Researcher: The target is a head decoration protein from a Phycisphaerae bacterium.

Its sequence is: MASYTFTSGSVLQSGATQGALAGEAINAGEFVYLDPSDGKARKAECDATVDKAKVAGIAVNSAVAGQPISYVASGEVTVNAAFLSVGLLLVLSPTAGKCMDVGDLVNTQYVTVIGWSTAADKLKVNLAHSGIQRNPAP

The starting minibinder, of 70 residues, is: DEEFFEEMLEELEKIESLQELAKVFKKFVKEFNKKIKKNSSPKELLKFLEKMQKEFIPKILALAEYDYSQ

Folding the sequences together gives this model.
């Protein structure tokens, strides 16, 4: 399984930001969810609970627990990673805060669409949380 | 271009796995990028991307749900 790690210092965005307190350490470029237990942002992942798969956005700054974090849920972001292939359809990965190619989903992982790559360092964010898990093919 | 989009929809309907979907998506983004470099304006790029997301996201969800019972 391959996931994409975006470097924390260079998330540039064109969409509106939203904010929360971080519930754990989060780096810019990581995908977060809002934890219903306390309303804090934590790193999303697709292979734990349905709540952790409900991506709220991609972090535009880094924060430690208790500090404010901002994230975006739409628009094109420039990530500090010039290694994306153009035309990746991206979903939330099982690695906390990371995304992966839709073809890398395996059975039982929650399906949350992130968006797609438009350049080696650009991601068009288009979040779609399904609440469903991938099932085995016949 | 509407003919290009119609061909995409026909291929999209034939897809039966997420792995096939990933390949088809990449194929159409590559083909569209070639078209943009030759003839398309920035407005046409935006319209195409909006059409792609409207069609591909529901297909991802349908394919995930299709495999649930197996």
């Amino acid at each position: 399984m391959a996931s994409y790690t975006f470097t924390s210092g260079s998330v540039l965005q064109s969409g509106a930001t939203q904010g929360a307190l971080a519930g754990e350490a989060i780096n810019a470029g990581e995908f977060v969810y809002l934890d219903p237990s306390d309303g804090k942002a934590r790193k999303a992942e697709c292979d734990a609970t349905v709540d952790k798969a409900k991506v709220a956005g991609i972090a535009v700054n880094s924060a430690v627990a208790g500090q404010p974090i901002s994230y975006v849920a739409s628009g094109e972001v420039t990530v500090n990673a010039a290694f994306l292939s153009v035309g990746l359809l991206l979903v939330l990965s099982p690695t906390a805060g990371k995304c992966m190619d839709v073809g890398d989903l395996v059975n039982t992982q929650y399906v949350t669409v992130i968006g797609w790559s438009t350049a080696a360092d650009k991601l068009k964010v288009n979040l779609a949380h399904s609440g469903i898990q991938r099932n085995p093919a016949p | 271009d509407e003919e290009f989009f119609e061909e995409m929809l026909e291929e999209l309907e034939k897809i039966e796995s997420l792995q096939e979907l990933a390949k088809v998506f990449k194929k159409f983004v590559k083909e569209f990028n070639k078209k943009i470099k030759k003839n398309s304006s920035p407005k046409e790029l935006l319209k195409f991307l909006e059409k792609m997301q409207k069609e591909f996201i529901p297909k991802i969800l349908a394919l995930a749900e299709y495999d649930y019972s197996q």

What is the site like?

Modeller: Every structure and outcome here is a computed prediction, not a measurement. The target offers nonpolar strand residues, including L89, V113 and W116, bordered by polar groups such as K124, N126, R134 and N135. The binder meets them with its second and third helices. Residues we mention above 70 are the target's; the rest are the binder's. Each candidate is built from and compared with the best design so far, the template.

Researcher: What happens with K34R, L49Q and Q53E?

Modeller: This candidate ranks higher and becomes the template. On helix 3, Q49 keeps leucine's contact with target W116 and also reaches K124. E53 still hydrogen bonds to N126 but leaves W116, which binder M52 now touches. Residue 34 has no lasting contact either way. Polar side chains may suit this edge, though no replacement can be credited alone.

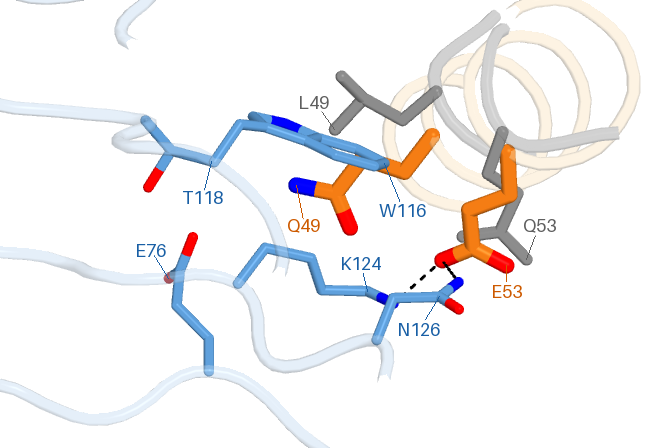
Q53E and L49Q near target W116, K124 and N126, with old side chains gray, new ones orange and target residues blue. In every panel, a dashed line is a polar contact in that particular model; the description keeps to bonds found in a majority of the models.

Researcher: How about A22P, K26A, E65D and Q70A?

Modeller: They are predicted to impair binding greatly. P22 gains contact with target D101 and V102, but proline lacks a backbone NH and may disturb helix 2. A26 still touches G87, D65 trades I132 packing for a hydrogen bond to N135, and A70 gives up V106 and N107.

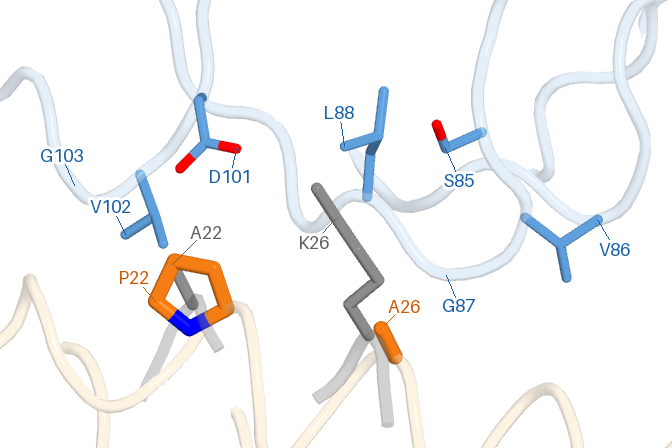
A22P and K26A beside target G87, D101 and V102.

Researcher: And L21I, F25K, K37Q and Y68R?

Modeller: That is a far poorer predicted binder, and its pose shifts. The F25 ring on helix 2 lies against target G87, L88, L89 and W116, whereas lysine offers only a hydrogen bond to the G87 backbone. I21 loses L89, R68 moves from N135 to I132, and Q37 sits clear. Lost nonpolar packing is a likely cause.

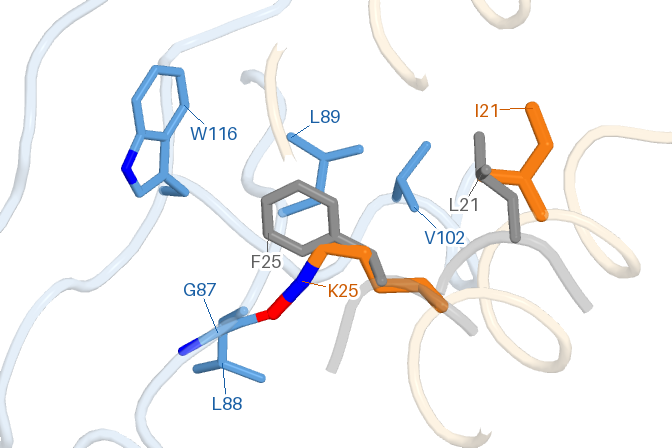
F25K and L21I with target G87, L88, L89 and W116.

Researcher: What do A64T, D67W and Q70N do?

Modeller: They are expected to reduce affinity. Near the binder's C terminus, T64 loses alanine's backbone hydrogen bond to target N135, W67 forfeits the salt bridge with R134, and N70 releases N107. The tryptophan finds no stable packing to compensate.

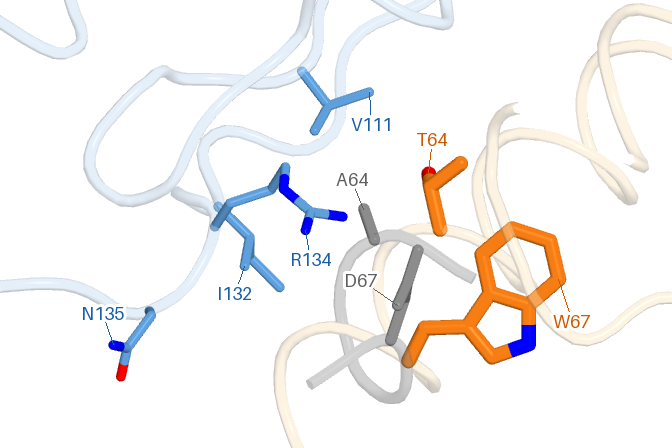
A64T and D67W near target V111, R134 and N135.

Researcher: Suppose we take K30R, I57W, I60L and D67V.

Modeller: The candidate ranks far lower, with no reliable placement on the target. In the template, I57 meets target V113 and A128, I60 meets L89 and V102, and D67 pairs with R134. Reshaping that helix 3 face while removing the acid may be too disruptive, but the new contacts are unknown.

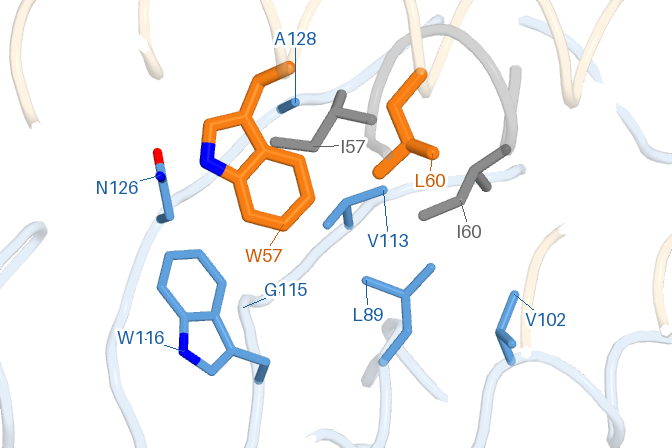
I57W and I60L with target L89, V102, V113 and A128.

Researcher: What of Q19S, A22R and E53Q?

Modeller: Together they are predicted to be harmful. R22 gains a salt bridge with target D101, but the shorter S19 loses the hydrogen bond to the G103 backbone, and Q53 loses the one to N126. Binder L18, L21 and F25 also shed packing, so the new charge pair apparently cannot cover the losses.

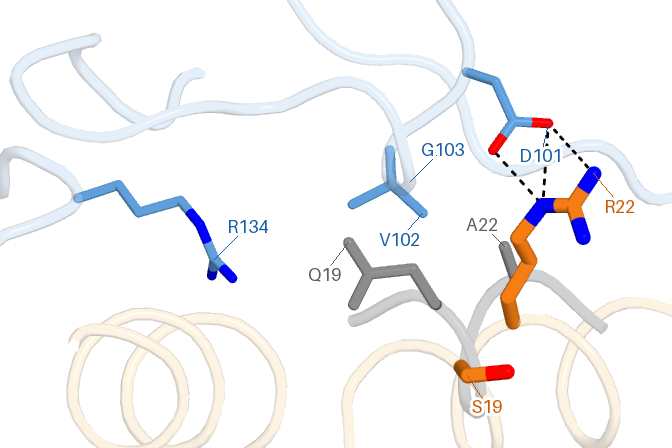
A22R and Q19S beside target D101, V102 and G103.

Researcher: How do A22P, Q49R and M52Q fare?

Modeller: They rank much lower, and the binding arrangement is uncertain. In the template, Q49 and M52 both rest on target W116. Arginine might be repelled by nearby K124, glutamine is more polar than methionine, and proline again risks distorting helix 2.

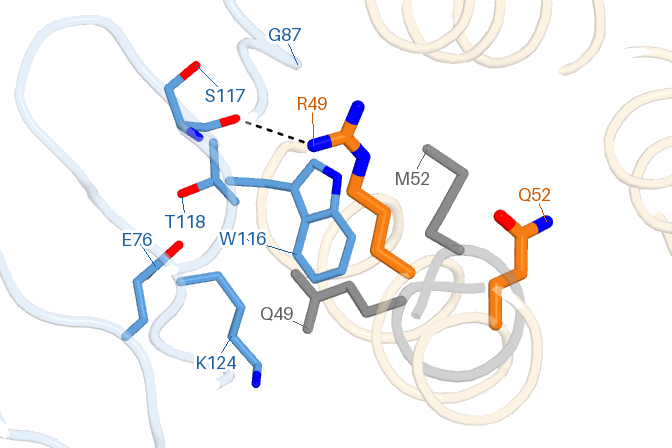
Q49R and M52Q near target W116 and K124.

Researcher: Consider I60V, A64V, E65L and Q70H.

Modeller: This is a poorer predicted binder. V64 adds packing against target V102 and V111, and L65 spreads from I132 to V111 and S130. However, V60 loses V102, H70 loses V106 and N107, and binder I57 slips off V113. Gains in one patch seem outweighed by losses elsewhere.

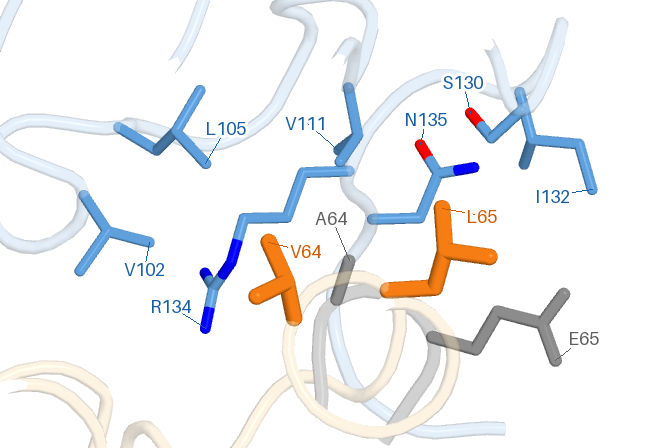
A64V and E65L with target V102, V111, S130 and I132.

Researcher: What follows from A22S, F25K, Q49L and S69D?

Modeller: A large reduction in affinity is expected, and no dependable pose emerges. Residues 22 and 69 only graze the target in the template, and L49 restores the starting residue. That makes F25K the main suspect, since it puts a charge where a ring covers target L89 and W116.

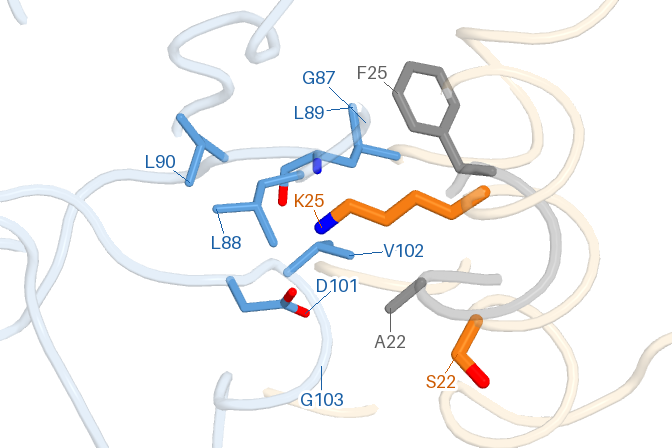
F25K and A22S laid onto the template's pose, near target G87, L89 and V102.

Researcher: And L21K, K26V and I60K?

Modeller: These are predicted to be very harmful, leaving the binder's position unresolved. L21 and I60 approach target L89 from different helices, so lysines there would probably bury charge against a nonpolar surface. K26V also alters a side chain that touches G87.

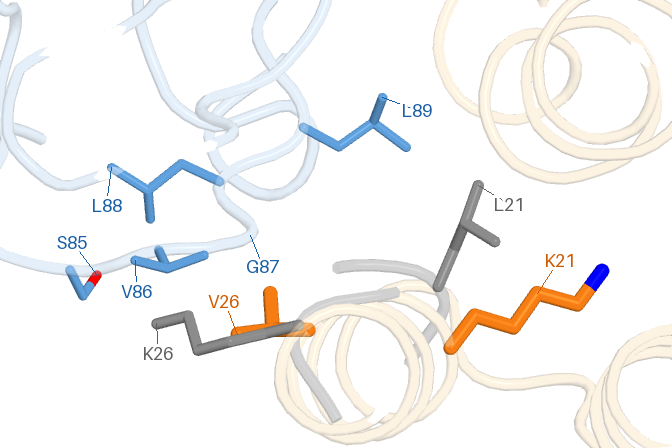
K26V and L21K overlaid on the template's pose, beside target G87 and L89.

Researcher: What about V29R, E53A and I57L?

Modeller: That candidate ranks far lower. R29 keeps target G87 and adds W116, but A53 cannot make glutamate's hydrogen bond to N126, and L57 only brushes V113 and A128, where isoleucine packs. Binder L21 and M52 lose contacts too, suggesting a looser fit along both helices.

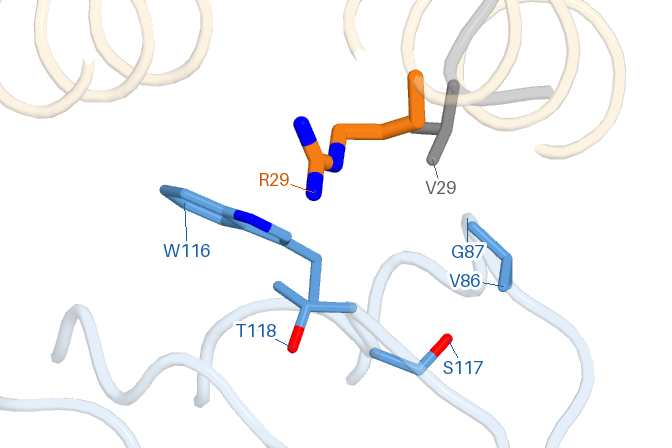
V29R near target G87 and W116.

Researcher: Where do F25V, M52W, L61E and Y68N lead?

Modeller: To a much poorer predicted binder, which cannot be placed with confidence. Valine probably cannot span the patch that F25 covers, and E61 introduces charge where leucine meets target V111 and S130. The effects of changing M52, against W116, and Y68, against N135, cannot be separated out.

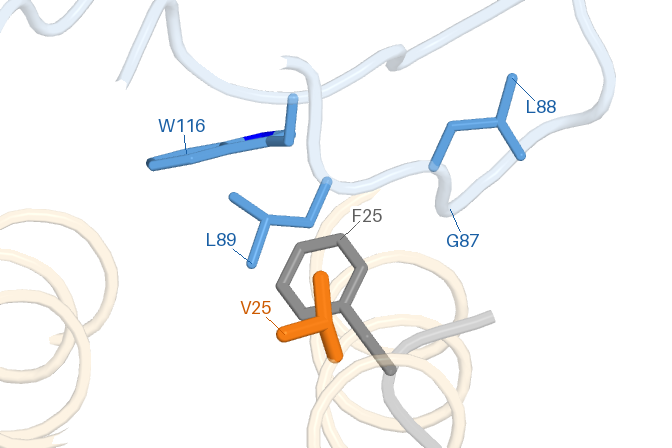
F25V with target G87, L88, L89 and W116.

Researcher: How about K30H, K54Q, I60V and Y68N?

Modeller: They are predicted to improve binding greatly, and all four enter the template. K30 only skims target V86, whereas H30 hydrogen bonds to its backbone. N68 turns tyrosine's packing against N135 into a hydrogen bond. V60 keeps V102 and exchanges L89 for V113, while residue 54 stays off the interface. Binder E53 also gains a hydrogen bond to W116. The added polar contacts may explain the gain, but I60V and Y68N each appear in lower-ranked candidates too, so context seems to matter.

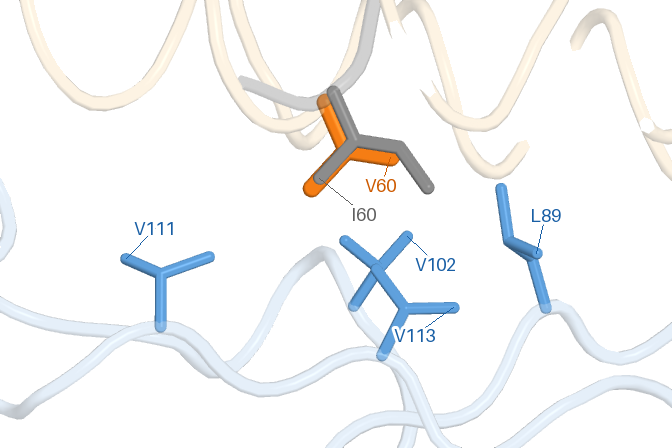
I60V among target L89, V102, V111 and V113.

Researcher: What happens with Q19E, A22D, V29N and L61I?

Modeller: The candidate ranks lower. E19 swaps the hydrogen bond to target G103 for a salt bridge with R134, while D22 sits close to D101, where like charges presumably repel. N29 loses W116, I61 loses V111, and binder H30 no longer bonds to V86.

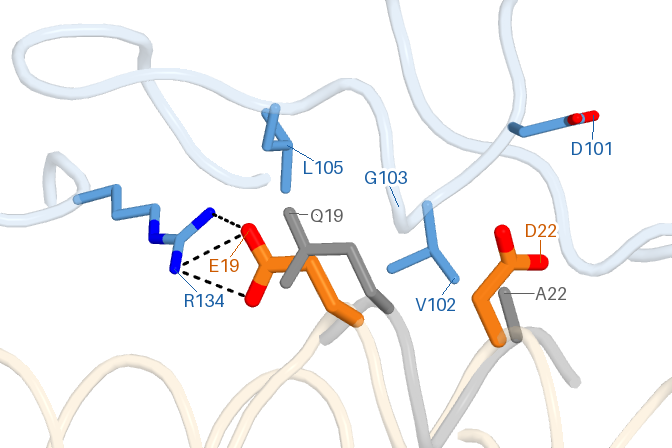
A22D and Q19E near target D101, G103 and R134.

Researcher: And E2M, I57V, A64V and D67E?

Modeller: These are expected to enhance affinity, and they carry forward into the template. V64 gives up alanine's backbone bond to target N135 but adds packing against V111 and I132. E67 preserves the R134 salt bridge, and V57 keeps V113 while leaving N126. Residue 2, on helix 1, makes no regular contact. Fuller packing at 64 may help, although the earlier candidate containing A64V shows that it is no guarantee.

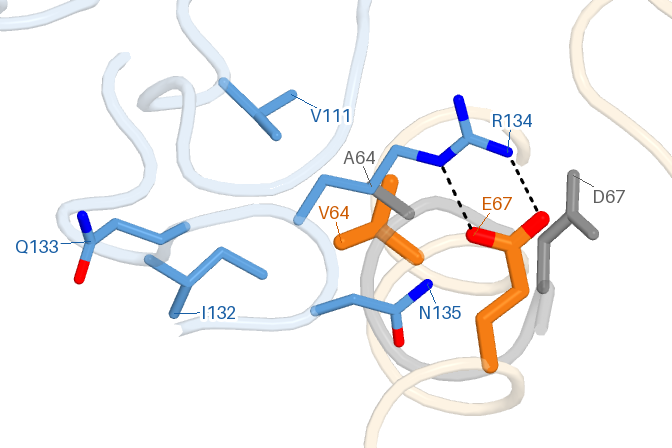
A64V and D67E beside target V111, I132 and R134.

Researcher: What do L21I, F48L, E65R and E67L give?

Modeller: A far poorer predicted binder. L67 cannot form the salt bridge with target R134, I21 retreats from L89, and L48 loses a glancing contact with W116. R65 settles against I132, but that seems a small return, especially as binder H30 loses its bond to V86.

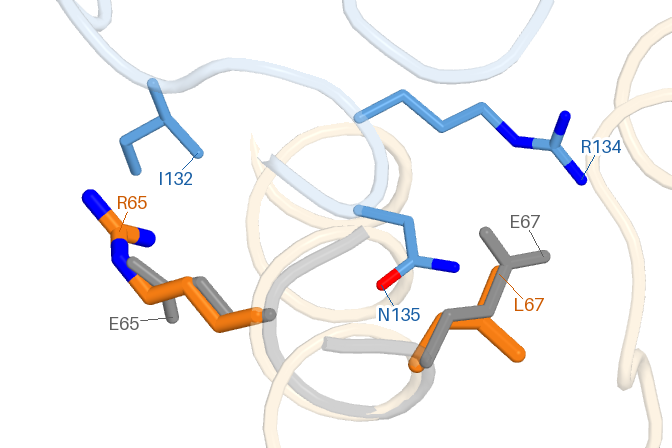
E65R and E67L with target I132, R134 and N135.

Researcher: How do K26H, N33G, V57F and E65Y fare?

Modeller: They are predicted to be harmless, ranking about level, so the template stays. F57 extends beyond target V113 to L89, G115, W116 and N126, and Y65 rests on I132. Meanwhile H26 loosens from G87, G33 loses a faint touch on V86, and binder L21 leaves L89. The gains and losses may cancel.

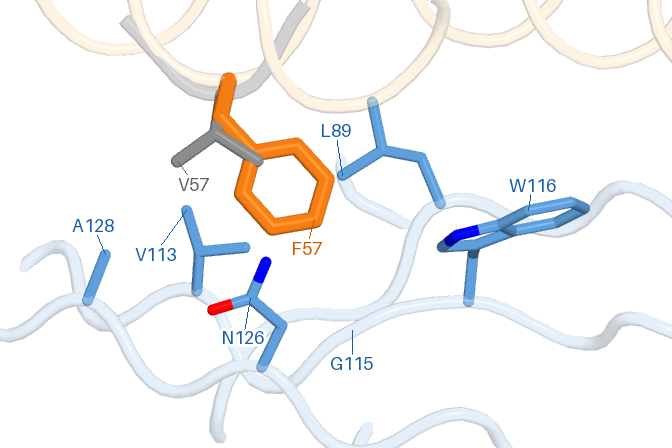
V57F among target L89, V113, W116 and N126.

Researcher: Which design is best overall?

Modeller: The one carrying E2M, K30H, K34R, L49Q, Q53E, K54Q, I57V, I60V, A64V, D67E and Y68N. It ranks far higher than the start, and its interface is predicted with confidence.

Its sequence is: DMEFFEEMLEELEKIESLQELAKVFKKFVHEFNRKIKKNSSPKELLKFQEKMEQEFVPKVLALVEYENSQ

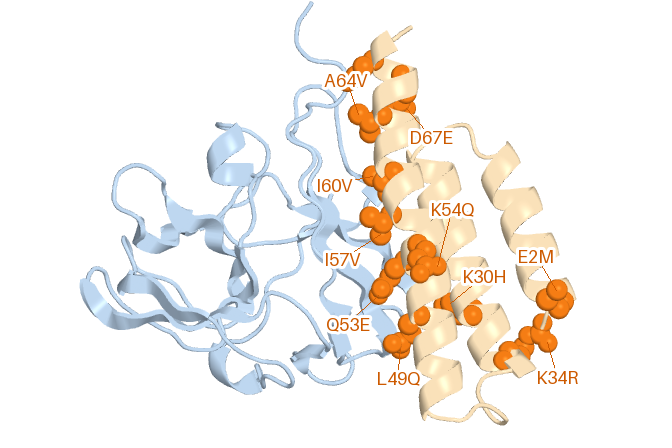
The whole final complex, with the target pale blue, the binder pale orange and side chains that differ from the start as orange spheres.

Researcher: What does this target want from a binder?

Modeller: The replacements come in groups, so individual preferences are inferences. The predictions favor a nonpolar centre. On helix 2, that means F25, flanked by L21 and V29, over target G87, L89 and W116. On helix 3, it means V57, V60, L61 and V64 over target V102, V111, V113 and I132, with room for phenylalanine at 57.

Around that centre, they favor matched polar partners: Q19, H30 and N68 bonding to the target's backbone, Q49 against W116 and K124, E53 engaging W116, K124 and N126, and an acid at 67 facing R134.

They disfavor charges at binder positions 21, 25, 60 and 61, losing the ring at 25, and removing the acids at 53 or 67. At 22 they favor keeping alanine, since every candidate with proline, arginine, serine or aspartate there ranks lower.